User: The target is a YjcQ family protein from Bacillota: MNRKRAMYALLREIERGNEPTFKDFGLTNEMFGEIVELAMNEKLIADAIVKRAGCGNKVIYVILSNAKITMRGLDYLEENSALKKAYKGVKEIISWIH

The starting nanobody, numbered sequentially, is: EVQLQESGGGLVQAGGSLRLSCAASGSISSIYLTGWYRQAPGKQREVVAVIFSDGSTNYVDSVKGRFTISRDNAKNTVYLQMNSLKPEDTAVYYCNVHSRPDPRKEEWGKGTLVTVSS

A model of the two together, with the target as the first chain:
């Protein structure tokens, strides 16, 4: 899975006001949660929830319904503008990142 | 606002089964995610199973294969079928919901006690 493309797709959909899911990315909850956590830790997005539980501390669910792109997230999209032409939207995420 | 009422708890021997119910009322059309949590004495409350509005589910590893979360939309009720119960499953079980527009706000039931004896 191409992590830079996955991050770009995540940020673009949130910037567009959409609520992408792990199914849109063809990812497990764990892999999707890792990408969302990275985006939050780098302050590219805000107000996402990643819930972990159990002795393995695995991701149980991700909630993006109030997630917002930050100014740093917008800068990220601009700095990676070469990906803009390649990214075709939510229905093409799986083929684009896998 | 959503009101939640759990039922189905009780005393059961190890290896036995129980089915918990979580009946929802109020602003139920806004529910994004329903979960079952449990809290054993002296431990933090922890999610064990969730069901999303689209019907997809997830579980903590310790209950996979033994517990099944399901939903009956006609009754506005979410179930937790608990099979092959172990003493370590003993806890107060809570259902909760995350609702739109702000799913960061959670609403909780009062809980139902499950005691599993050896």
């Amino acid at each position: 899975m191409n992590r830079k493309r996955a991050m770009y797709a995540l940020l673009r959909e949130i910037e567009r006001g959409n609520e992408p899911t792990f199914k849109d990315f063809g990812l497990t909850n764990e892999m999707f949660g890792e990408i969302v956590e990275l985006a939050m830790n780098e302050k590219l997005i805000a107000d996402a929830i990643v819930k972990r539980a159990g002795c393995g501390n695995k991701v149980i669910y991700v909630i993006l319904s109030n997630a917002k792109i930050t100014m740093r997230g917008l800068d990220y999209l601009e700095e990676n503008s070469a990906l803009k032409k390649a990214y075709k939207g939510v229905k093409e995420i799986i083929s684009w990142i896998h | 606002e959503v009101q939640l009422q759990e039922s189905g708890g009780g005393l059961v021997q190890a290896g036995g089964s129980l089915r918990l119910s979580c009946a929802a009322s109020g602003s139920i059309s806004s529910i994004y995610l329903t979960g079952w949590y449990r809290q054993a004495p002296g431990k933090q409350r922890e999610v064990v199973a969730v069901i999303f509005s689209d019907g997809s589910t997830n579980y903590v590893d310790s209950v996979k294969g033994r517990f099944t979360i399901s939903r009956d939309n006609a009754k506005n009720t979410v179930y937790l079928q608990m099979n092959s119960l172990k003493p370590e499953d003993t806890a107060v079980y809570y259902c909760n919901v995350h609702s739109r527009p702000d799913p960061r706000k959670e609403e909780w039931g009062k809980g139902t006690l499950v005691t599993v004896s050896s």

Reply: All structures and outcomes here are computed rather than measured, with binding judged from how each modelled interface scores.

User: What does S56R do in the binder's CDR2?

Reply: Predicted binding is about the same. Ser56 only grazes the target's Phe22 and Lys23, and arginine merely brushes these and Thr21. The binder's Asp54 loses its salt bridge to Lys23, without apparent net cost. The starting design remains the incumbent.

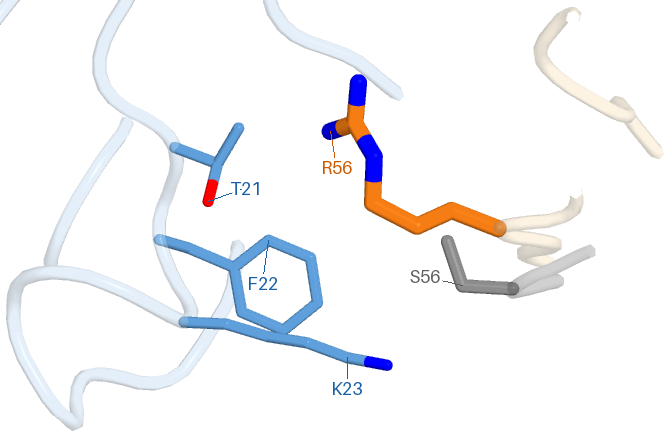
S56R, with the old side chain gray, the new one orange, and target residues Thr21, Phe22 and Lys23 blue. These views use one predicted model apiece and draw its polar contacts as dashes; only those that persist from model to model count as bonds in the text.

User: And R104K, in CDR3?

Reply: The modelled interface holds steady. Lysine keeps the positive charge and, like arginine, pairs with the target's Asp47 and rests against Ile49.

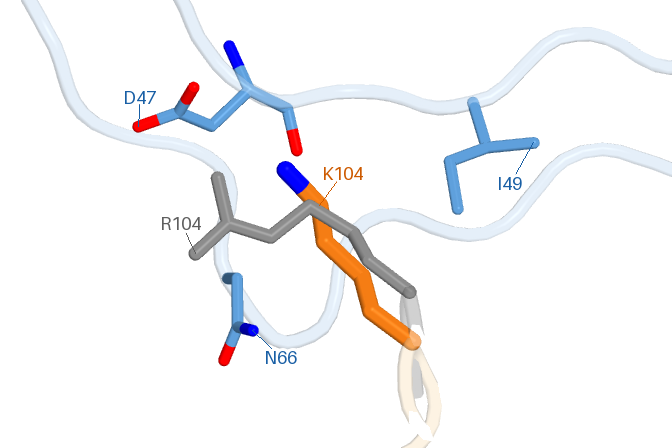
R104K beside target residues Asp47, Ile49 and Asn66.

User: What about Y32F, in CDR1?

Reply: Predicted binding is weaker. The ring still meets the target's Ile63, but removing the hydroxyl removes the hydrogen bond to Glu19, a likely cause. The binder's framework residues Glu46 and Val60 also lose contacts.

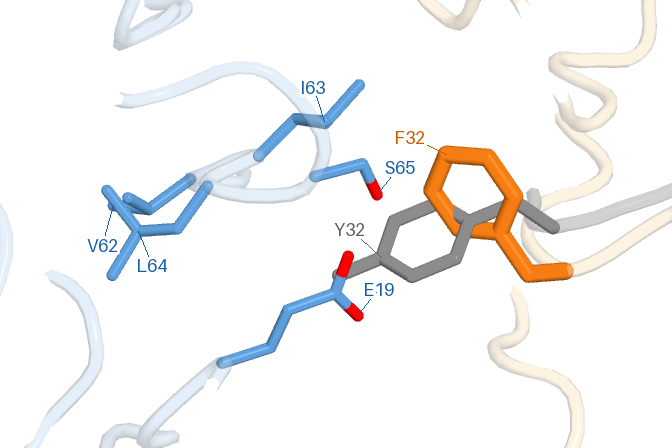
Y32F with target residues Glu19 and Ile63.

User: How does R104Y fare?

Reply: It is computed to be neutral. Tyrosine trades the salt bridge with the target's Asp47 for a hydrogen bond to that residue's backbone, and lies against Ile49 and Asn66.

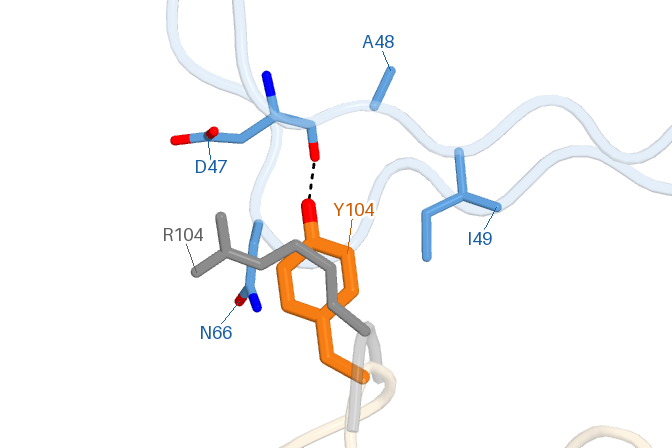
R104Y near the target's Asp47, Ile49 and Asn66.

User: And S56L?

Reply: Predicted binding hardly moves. Leucine settles against the target's Phe22 and Lys23, which serine only skims, but the added contact brings no evident benefit.

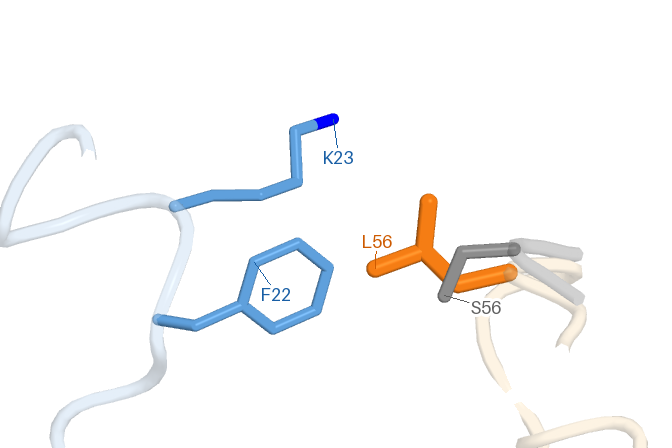
S56L alongside target residues Phe22 and Lys23.

User: What happens with H98G, in CDR3?

Reply: The modelled interface deteriorates sharply. His98 hydrogen-bonds to the target's Tyr61 and nestles against it and Ile63, whereas glycine makes no lasting contact. The binder's Glu46 and Asp54 lose their partners too, suggesting that histidine helps seat the wider interface.

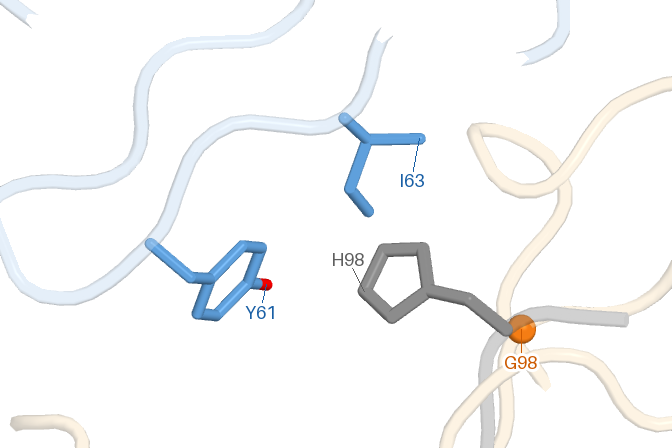
H98G with the target's Tyr61 and Ile63.

User: What about R104I?

Reply: There is no real predicted change. Isoleucine cannot pair with the target's Asp47, but touches Ile49 and Asn66. The salt bridge thus looks dispensable, while every side chain tried here reaches Ile49.

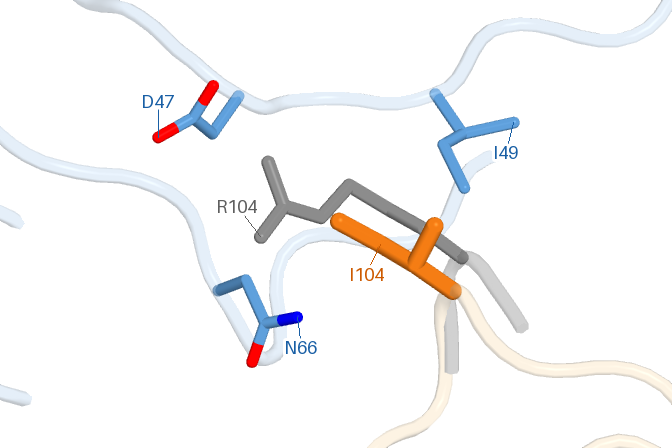
R104I beside target residues Asp47, Ile49 and Asn66.

User: And Y32R?

Reply: Predicted binding stays level. Arginine replaces the hydrogen bond to the target's Glu19 with a salt bridge and still leans on Ile63. Set beside phenylalanine, this suggests that a polar partner for Glu19 matters more than a ring.

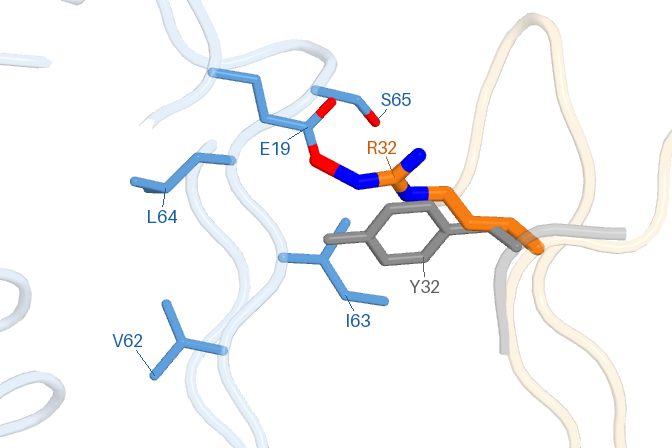
Y32R with target residues Glu19 and Ile63.

User: What does P101A do in CDR3?

Reply: It gives a predicted gain and becomes the incumbent. Both proline and alanine hydrogen-bond through their backbone to the target's Asn66, and the binder's Val47 loses contact with Lys51, so the contacts do not explain the result. Removing proline's ring may let the loop relax.

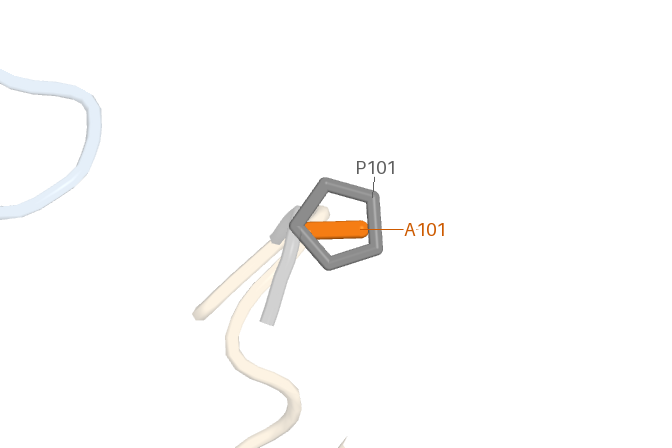
P101A, with no target residue close enough to be drawn.

User: With Ala101 in place, how does Y32W fare?

Reply: The predicted loss is large. Tryptophan retains the target's Ile63 but gives up tyrosine's hydrogen bond to Glu19 and its contact with Ser65. The binder's His98 also stops resting against Tyr61. The bulkier ring probably cannot place its donor toward Glu19.

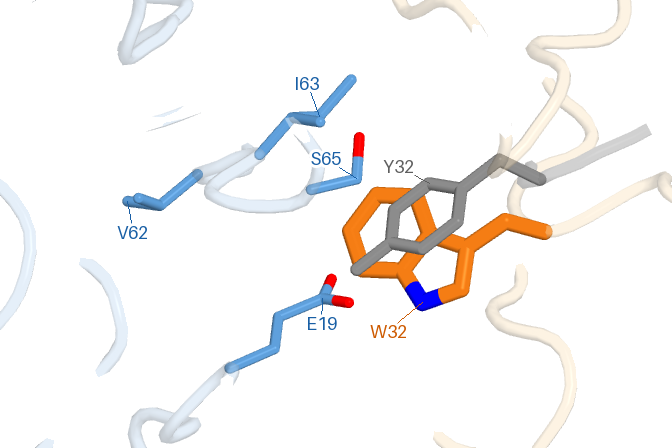
Y32W near the target's Glu19, Ile63 and Ser65.

User: And L33Y, next door in CDR1?

Reply: It is computed to be unfavorable. Leucine sits against the target's Tyr61 and Ile63. Tyrosine keeps Ile63 and adds a hydrogen bond to the Val62 backbone, but loses Tyr61, which suggests that leucine's nonpolar fit is worth more.

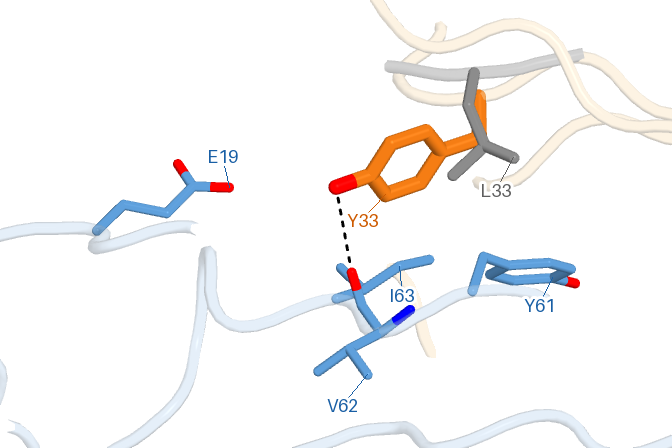
L33Y with target residues Tyr61, Val62 and Ile63.

User: What about D54N, in CDR2?

Reply: Predicted binding weakens. Aspartate forms a salt bridge with the target's Lys23, while the similarly sized but neutral asparagine finds no steady partner. Charge probably matters, although S56R loses that bridge without penalty, and here the binder's His98 also loses packing against Tyr61.

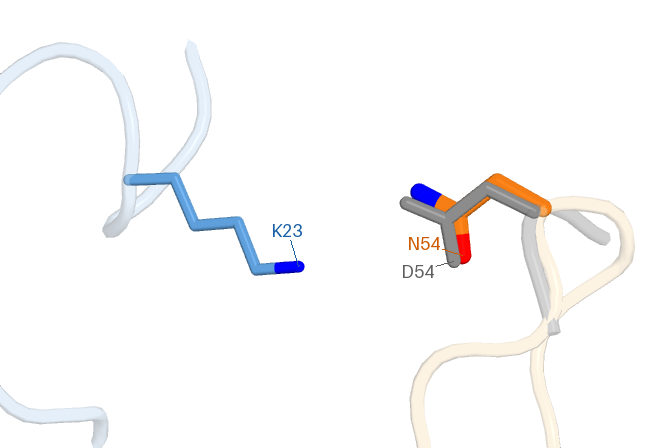
D54N beside the target's Lys23.

User: How does H98N do?

Reply: The modelled interface deteriorates. Asparagine still touches the target's Ile63, but reproduces neither histidine's hydrogen bond nor its packing with Tyr61. The binder's Tyr32 also loses its bond to Glu19. Polarity alone seems insufficient.

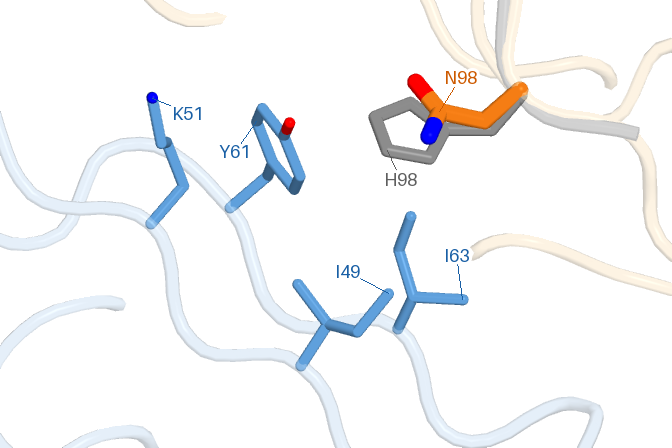
H98N with target residues Tyr61 and Ile63.

User: And H98T?

Reply: Predicted binding is much weaker. Threonine likewise keeps the target's Ile63 and loses Tyr61, while the binder's Lys64 ends up near the target's like-charged Lys58. Every replacement for His98 loses Tyr61, so the ring's reach and hydrogen bonding both plausibly matter.

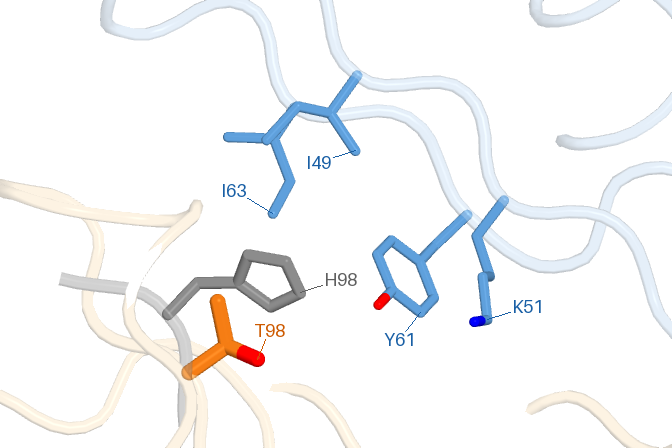
H98T near the target's Ile49, Lys51, Tyr61 and Ile63.

User: What does F52Y do in CDR2?

Reply: It brings a large predicted gain and becomes the incumbent, retaining Ala101. Phenylalanine contacts only the target's Tyr61. Tyrosine keeps that contact, reaches Phe22, and hydrogen-bonds to Asn29 and the Val62 backbone. The binder's Ser56 and Asn58 gain contact with Phe22 and Asn29 respectively, though Ala101 loses its bond to Asn66. The added hydroxyl appears to anchor the loop between the target's helical and strand surfaces.

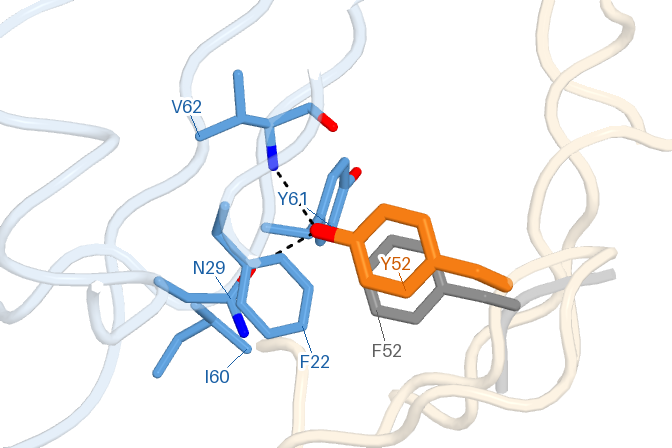
F52Y among target residues Phe22, Asn29, Tyr61 and Val62.

User: With Tyr52 present, what about S56V?

Reply: The result is a predicted loss. Ser56 now touches the target's Phe22 and hydrogen-bonds to Lys23, and valine keeps only Phe22. The binder's Tyr52 loses Phe22 and Asn29, and Asp54 loses Lys23. Arginine and leucine are tolerated alongside Phe52, so the cost may reflect valine's branching or the new network around Tyr52.

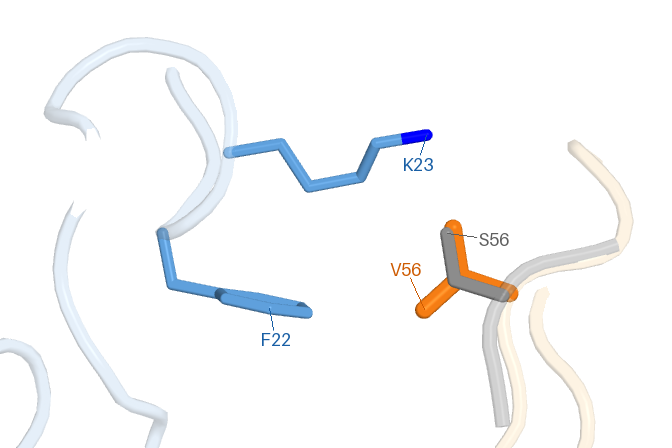
S56V with the target's Phe22 and Lys23.

User: And Y52G?

Reply: It is computed to be strongly unfavorable. Glycine forfeits tyrosine's packing with the target's Phe22 and Tyr61 and its hydrogen bonds to Asn29 and Val62. Contacts gained elsewhere apparently cannot compensate for the missing ring and hydroxyl.

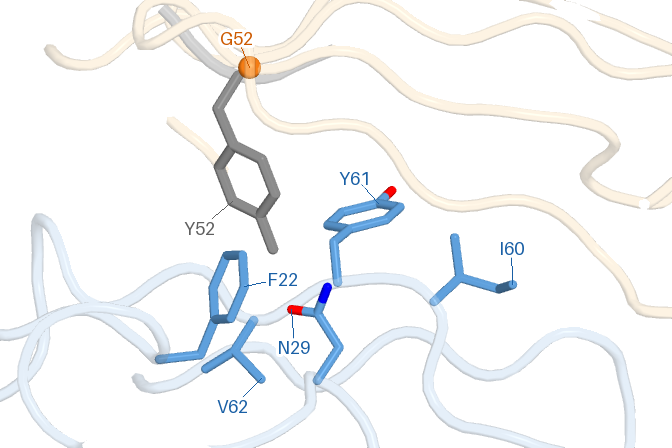
Y52G among target residues Phe22, Asn29, Tyr61 and Val62.

User: How does V50W fare, in CDR2?

Reply: Predicted binding is far weaker. Tryptophan touches the target's Ile60 and Tyr61 just as valine does, but the pose shifts. The binder's Tyr52 loses its bond to Val62, Asp54 loses Lys23 and Ser56 loses Phe22, despite a new salt bridge from Glu106 to the target's Lys51. The site probably lacks room for so large a ring.

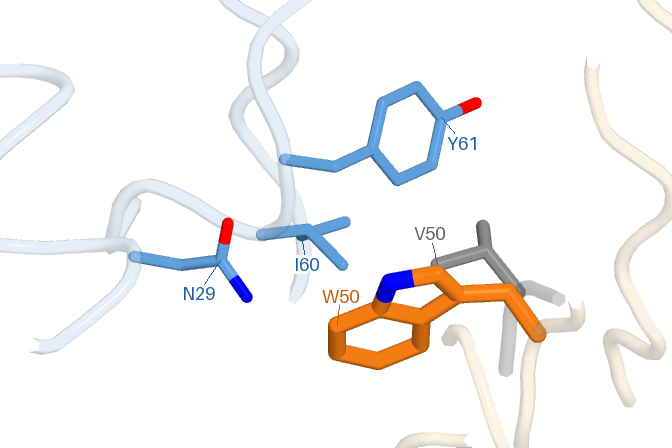
V50W beside the target's Asn29, Ile60 and Tyr61.

User: Which candidate is best overall?

Reply: The one carrying P101A and F52Y, with a confidently modelled interface and much stronger predicted binding than the start: EVQLQESGGGLVQAGGSLRLSCAASGSISSIYLTGWYRQAPGKQREVVAVIYSDGSTNYVDSVKGRFTISRDNAKNTVYLQMNSLKPEDTAVYYCNVHSRADPRKEEWGKGTLVTVSS

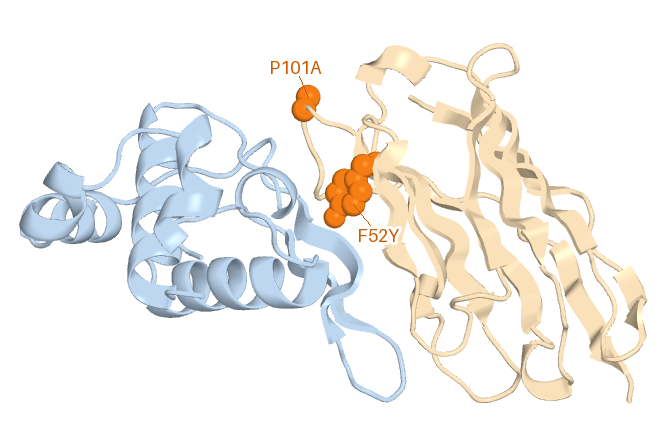
The final complex, with the target pale blue, the binder pale orange, and the Tyr52 and Ala101 side chains as orange spheres.

User: What does this target want from a binder?

Reply: The predictions favor a close fit around the target's strand residues Ile60, Tyr61 and Ile63. On the binder, that means compact Val50, nonpolar Leu33, and His98 supplying both a ring and a hydrogen bond to Tyr61. Position 52 does best with tyrosine, whose hydroxyl can engage the target's Asn29 and Val62 backbone.

Around that core, the predictions favor tyrosine or arginine at binder position 32 facing the target's Glu19, and Asp54 with Ser56 facing Lys23. Alanine is preferred to proline at 101, while 104 accepts charged, aromatic or aliphatic side chains. The changes to avoid are large rings at 33 or 50, phenylalanine or tryptophan at 32, smaller residues at 52 or 98, neutralizing Asp54, and valine at 56 beside Tyr52.